# Minibinder design against an alphaproteobacterial HTH cro/C1-type domain-containing protein

Target sequence: MKPQFVTTPSGEEMVLLSRADYDTLIDIAAEAEEDAADVAMFDARMADPEGREPLPQPVSEAILKQRVSLLKAIRLWRELGQQEVAAAAEISQGFLSDLENRKRKLTPDIARKLARVLDVPDRWLV

Starting binder, 72 residues: MTREELLEAVEILAEEAKTTKQGAFNVFDYPARLYFKDEEHEARAFKAFVENLRNPPKGVEEIRKIVEEDEQ

The predicted pose of the binder on its target:
């Protein structure tokens, strides 16, 4: 990447980048923010012994041995159908299927709805 | 729990973290607590998992070293 520098009449320095280079820098910054948030989340978790309450063993084993998503593991552990969970959470069954198949990231709002429908603490899904 | 199961969990849960990051952390507590005798090694392994979510092979290598120390 070779940026070009431009100085405005007011003396402000500016830079010209290709759109591709700009998008790359934005992605790098977003990744750095995500990495920092991950470490902060880990630090908060280690400082709060109650926040380290383990998930039910069948849920953890389903994820690790059967390779199902966390969301699906909890739903199956609760013995709930995909259609009834989606209806109670006010989302389509296809949208829930996408979440369970890791096709879509779980937003905090949807995660809180699903945690309530599945009768689990929000922190399991947020 | 075997060494291989723990190391596989790193990659499985890095994939889970793409959709549910807090959930992936919660699940990682399970194999980490079962495997490590030393709480410091457990904490270091957990941190290595978190720091390398976007590069799971690097996390596996770091955790393998910690496993070797814990087995000493």
């Amino acid at each position: 990447m070779k940026p070009q520098f431009v100085t405005t009449p007011s003396g402000e320095e500016m830079v010209l980048l290709s759109r591709a280079d700009y998008d790359t820098l934005i992605d790098i910054a977003a990744e750095a923010e995500e990495d920092a948030a991950d470490v902060a989340m880990f630090d908060a978790r280690m400082a709060d012994p109650e926040g380290r309450e383990p998930l039910p063993q069948p849920v953890s084993e389903a994820i690790l041995k059967q390779r199902v998503s966390l969301l699906k593991a909890i739903r199956l552990w609760r013995e709930l159908g995909q259609q009834e969970v989606a209806a109670a959470a006010e989302i389509s069954q296809g949208f829930l299927s996408d979440l369970e198949n890791r096709k879509r990231k779980l937003t905090p709002d949807i995660a809180r709805k699903l945690a309530r429908v599945l009768d689990v603490p929000d922190r399991w899904l947020v | 729990m075997t060494r291989e199961e723990l190391l596989e969990a790193v990659e499985i849960l890095a994939e889970e973290a793409k959709t549910t990051k807090q959930g992936a952390f919660n699940v990682f507590d399970y194999p980490a607590r079962l495997y490590f005798k030393d709480e410091e090694h457990e904490a270091r392994a957990f941190k290595a998992f978190v720091e390398n979510l976007r590069n799971p092979p690097k996390g596996v290598e770091e955790i393998r070293k910690i496993v070797e120390e814990d087995e000493q």

The site on this HTH cro/C1-type protein mixes hydrophobic residues (M41, F42, L55, L64, L70 and the C-terminal V126) with an acidic stretch from E31 to D38 and several arginines. Binder helix 1 lies along target L64 to L70, helix 2 runs from target D38 toward E61, and helix 3 covers target F42. All structures and binding outcomes here are computed, not measured. Each candidate is made from the best design so far, called the parent, and compared with it. Replacements are always in the binder.

Candidate 1. D29→L with E51→K increases predicted affinity. In helix 2, position 29 trades a salt bridge to target R52 for packing against R52 and P54, which suggests that nonpolar contact serves well here. Position 51 in helix 3 only grazes the target either way, though lysine may suit the acidic target D35. Either replacement could be responsible, and both carry forward.

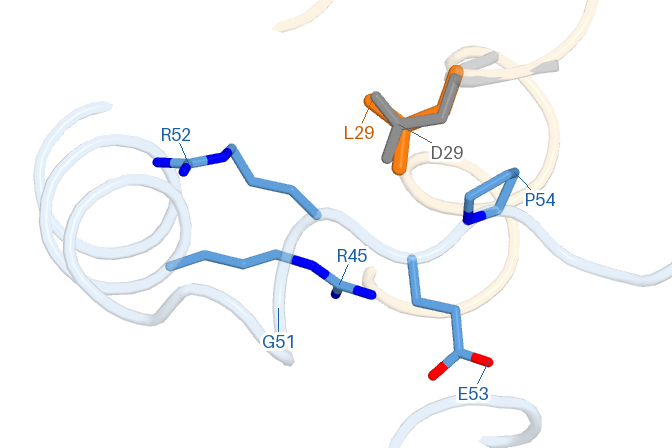
D29→L beside target R52 and P54, with the old side chain gray, the new one orange and target residues blue. These views use one predicted model apiece and draw its polar contacts as dashes; the text goes by what most predictions agree on, which may be fewer bonds.

Candidate 2. With T19→Q alone, computed binding goes up. The helix 1 threonine hardly reaches target L106, whereas glutamine rests against it and hydrogen-bonds to the backbone of target L99 and R104. The longer polar side chain probably spans a gap that threonine cannot. Q19 joins the parent.

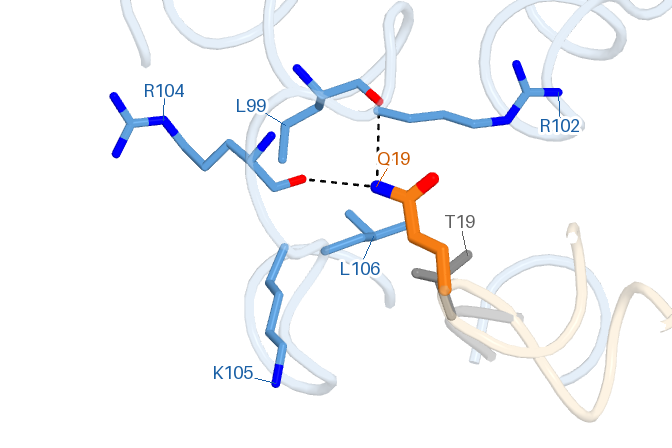
T19→Q with target L99, R104 and L106.

Candidate 3. Predicted affinity decreases with A24→Y and K47→L. Tyrosine adds contacts with target I63 and L70 where alanine had almost none, but binder E16 loses its hold on L70. L47 stays against target F42 and gives up lysine's salt bridge to D43. Crowding at L70, the missing charge or both may be the cost, and the parent stands.

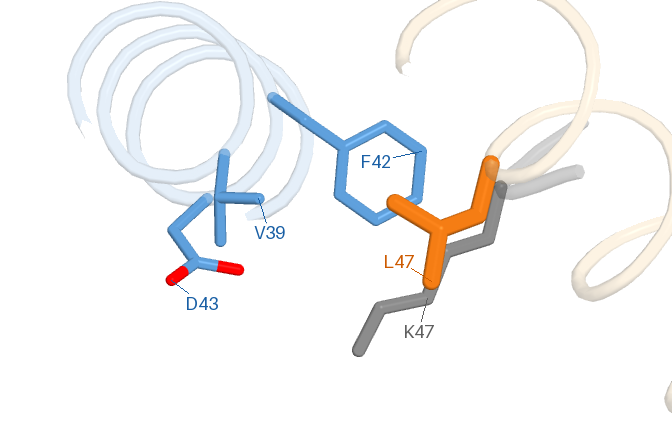
K47→L near target V39, F42 and D43.

Candidate 4. Q22→I and R54→Y send computed binding sharply down. In helix 2, isoleucine still touches target M41 and V126, but the backbone hydrogen bonds from position 22 to target R45 and V126 are gone. At loop position 54, tyrosine remains against target E31 without arginine's salt bridges to E31 and E34. Removing a positive charge from this acidic stretch is a plausible cause. Neither replacement is kept.

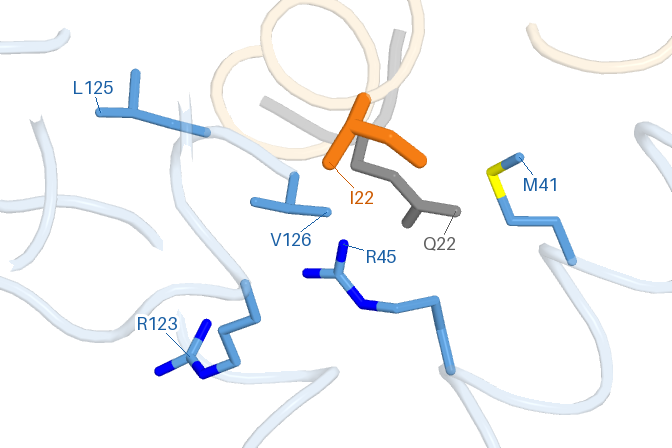
Q22→I among target M41, R45 and V126.

Candidate 5. When Q22→K is paired with F46→Y, predicted affinity decreases. Either ring at helix 3 position 46 lies against target F42 and M46. K22 loses the backbone hydrogen bonds that Q22 made and brings a positive charge near target R45, making it the likelier cause. The parent is unchanged.

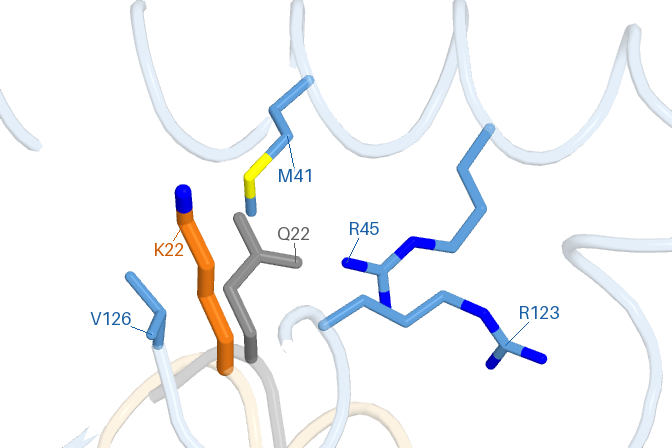
Q22→K with target M41, R45, R123 and V126.

Candidate 6. Computed binding goes down with Q22→P and Y30→N. Proline, which has no backbone NH, loses the bonds to target R45 and V126 and the contact with M41. Farther along helix 2, asparagine finds hydrogen bonds to target S60 and the L55 backbone but gives up tyrosine's contacts with Q57 and E61. Either loss could matter, and both replacements are dropped.

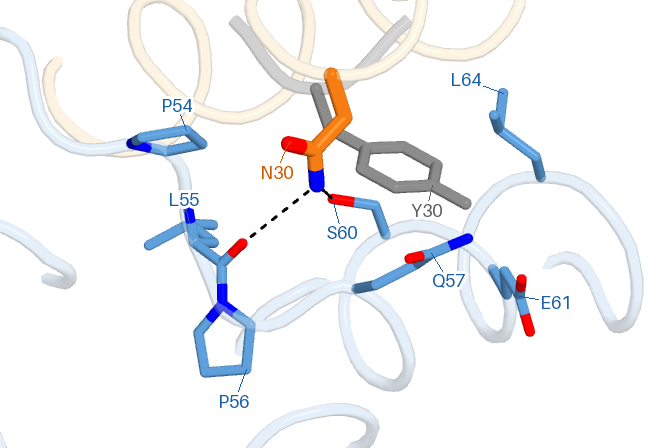
Y30→N facing target L55, Q57, S60 and E61.

Candidate 7. Q22→E together with N26→M increases predicted affinity. Glutamate keeps the backbone bond to target V126 and forms a salt bridge with R45. Methionine gives up asparagine's hydrogen bond to that arginine but extends its packing from target L55 to R123 and W124. The two may be complementary, one pairing with the charge while the other covers more surface. Both enter the parent.

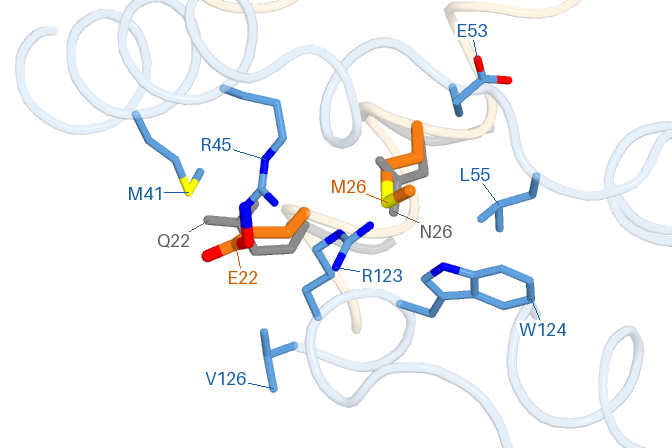
Q22→E and N26→M with target R45, L55, R123, W124 and V126.

Candidate 8. With E22→R and F46→Q, computed binding goes down. Arginine puts a like charge beside target R45 in place of a salt bridge, and binder positions 21 and 22 both lose their backbone bonds to target V126. Q46 keeps target F42 but no longer reaches M46. Repulsion may be unsettling the start of helix 2. The pair is set aside.

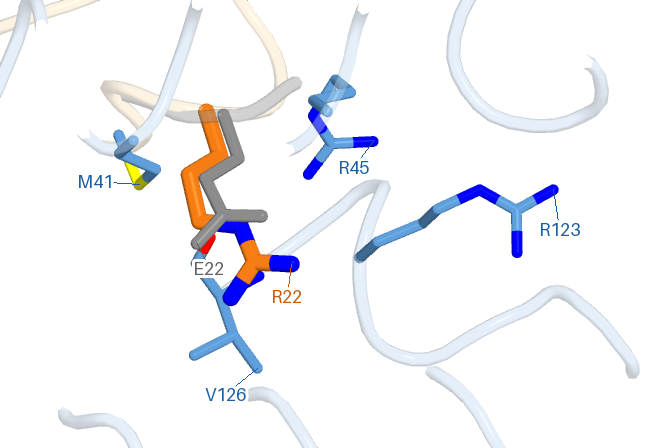
E22→R near target M41, R45 and V126.

Candidate 9. K21→V plus V27→I brings a large decrease in predicted affinity. Valine retains lysine's packing against target D38 and M41 but loses the D38 salt bridge and the backbone bond to V126. I27, though larger than valine, loses target S60 and I63 and keeps only L55. Binder Q19 also loses its bonds to target L99 and R104, suggesting a wider shift in how the binder sits. The parent stays.

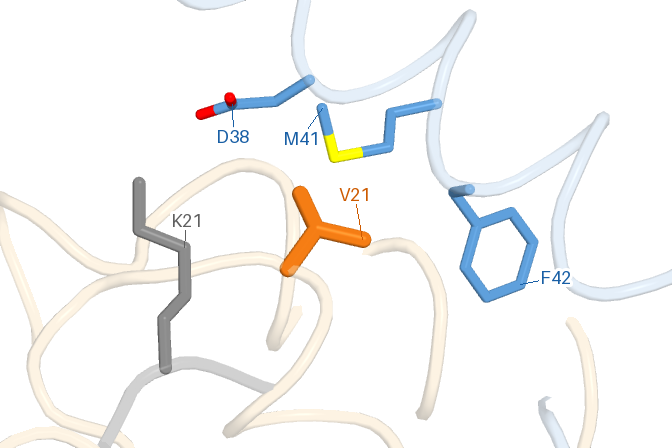
K21→V with target D38, M41 and F42, the old binder overlaid on the new pose.

Candidate 10. Computed binding goes up with F46→N and K47→R. Both positions still touch target F42, although N46 loses M46. Arginine makes a salt bridge to target D43, which lysine no longer makes in this parent, and binder F25 gains contact with F42. These gains may outweigh the loss of the ring. Both replacements carry forward.

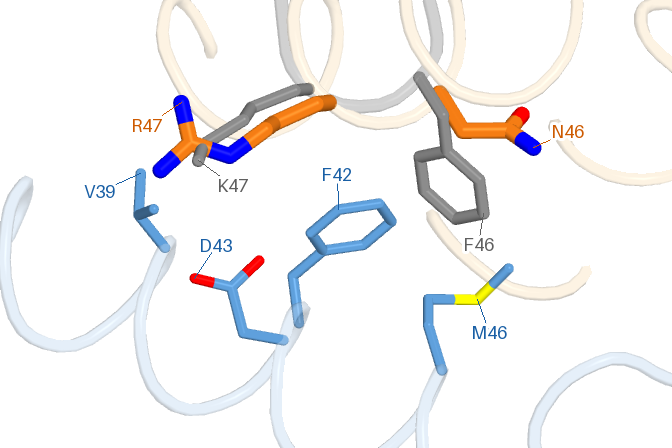
F46→N and K47→R beside target F42, D43 and M46.

Candidate 11. E22→I alone leaves predicted affinity about the same. Isoleucine exchanges the salt bridge to target R45 for packing against it, and this time the backbone bond to V126 survives. The negative charge therefore seems dispensable, and R54→Y becomes the stronger suspect in candidate 4, though that parent differed. E22 is retained.

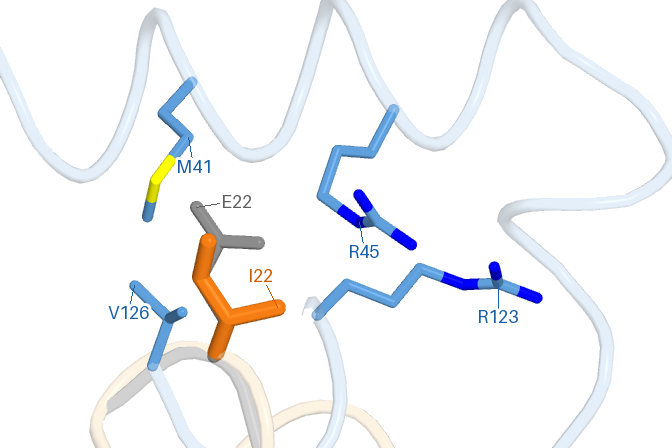
E22→I with target M41, R45 and V126.

Candidate 12. With E22→S and V50→A, computed binding holds roughly steady. Serine preserves the backbone bond to target V126 and hydrogen-bonds to R45 and the R123 backbone, perhaps making up for the lost salt bridge. In helix 3, the smaller alanine loses target D38 but still meets F42. Neither replacement is adopted.

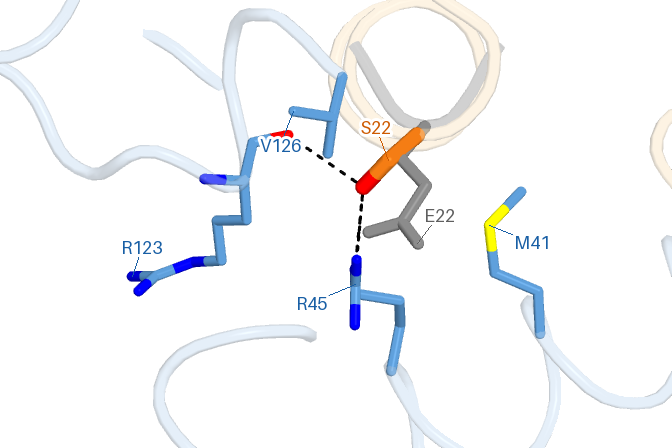
E22→S near target R45, R123 and V126.

Candidate 13. E8→Y and A9→K decrease predicted affinity steeply. In helix 1, the salt bridge from position 8 to target R67 becomes a hydrogen bond, and a long, charged lysine takes alanine's place against hydrophobic target L64. Binder Y30 also loses target E61. Weaker charge pairing or crowding around L64 could explain the drop, and the parent stands.

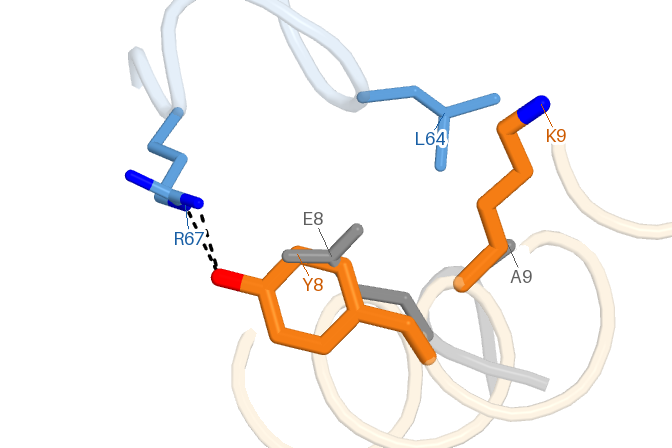
E8→Y and A9→K with target L64 and R67.

Candidate 14. For F25→Y with P31→A, computed binding goes up. The ring at 25 stays on target F42, exchanges M46 for R45 and gains a hydrogen bond to R123, which also forms a salt bridge with binder E22. Alanine gives up most of proline's contact with target L64 but may suit helix 2 better. Their contributions cannot be separated, and both are kept.

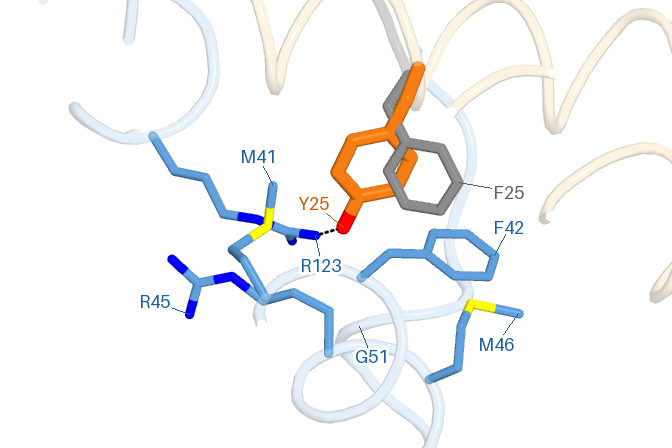
F25→Y among target F42, R45, M46 and R123.

Candidate 15. Predicted affinity is essentially unchanged by E22→G and V50→A. Glycine loses all of glutamate's packing and its salt bridges to target R45 and R123, yet keeps the backbone bond to V126. A50 again holds target F42 and loses D38. The backbone at 22 appears to matter more than its side chain, although new contacts from binder Y25 and L53 to target D38 may compensate. The parent is retained.

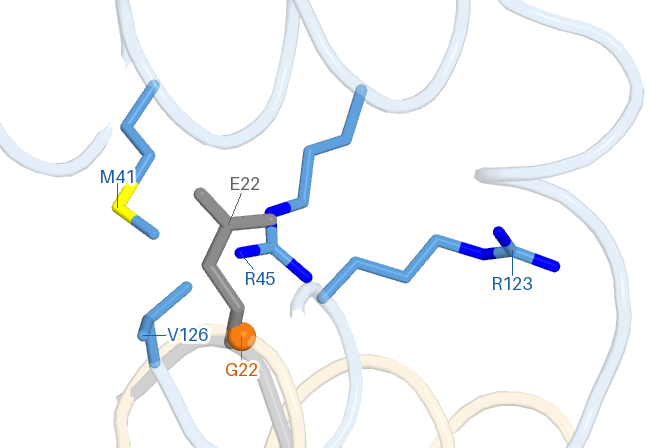
E22→G with target M41, R45, R123 and V126.

Candidate 16. Y30→E alone decreases predicted affinity. Tyrosine lies across target Q57, S60, E61 and L64 and hydrogen-bonds to E61, whereas glutamate touches only target P54. It lacks the broad ring and is probably repelled by E61, so Y30 stays.

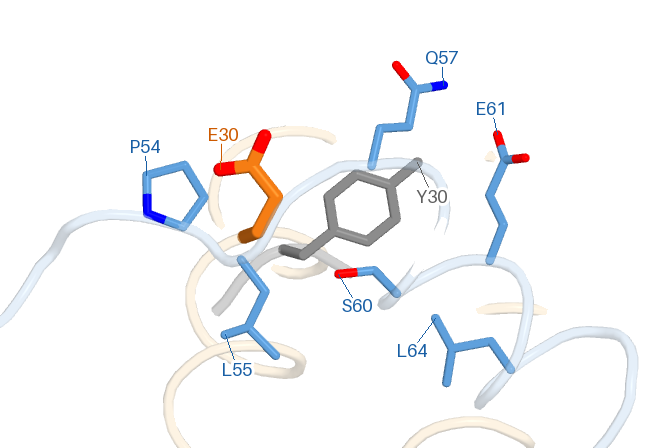
Y30→E near target P54, Q57, S60, E61 and L64.

The best design overall is candidate 14, which carries T19→Q, Q22→E, F25→Y, N26→M, D29→L, P31→A, F46→N, K47→R and E51→K. Its predicted affinity is far higher than that of the starting binder, and its interface is modelled with confidence.

Final sequence: MTREELLEAVEILAEEAKQTKEGAYMVFLYAARLYFKDEEHEARANRAFVKNLRNPPKGVEEIRKIVEEDEQ

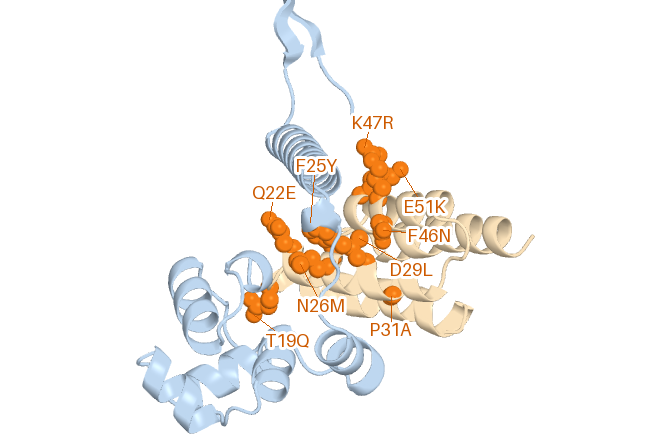
The whole final complex, with the target pale blue, the binder pale orange and side chains that differ from the start as orange spheres.

The predictions favor a binder whose helix 2 carries the center of the interface with aromatic and nonpolar side chains: Y25 on target F42 and R45, M26 on L55 and W124, V27 on S60 and L64, L29 on R52 and P54, and Y30 across Q57 to L64. From helix 1, they favor a glutamine at 19, long enough to bond to the target backbone around R104. Q19 and Y30 have the support of single replacements, while the other preferences are inferred from pairs.

Around that center, the predictions favor complementary charges: binder K21, R47 and R54 toward the target's acidic residues from E34 to D43, and binder E8 and E16 toward target R67 and R102. Binder position 22 accepts glutamate, isoleucine, serine or glycine in models that keep its backbone bond to target V126. Position 46 appears not to need a ring, and 50 tolerates alanine.

The models argue against a positive charge or proline at binder position 22, removing the charges at 8, 21 or 54, and replacing Y30 with a smaller polar or acidic residue. Added bulk at 9, 24 or 27 and leucine at 47 also accompany lower predicted affinity, although each is tested only alongside another replacement.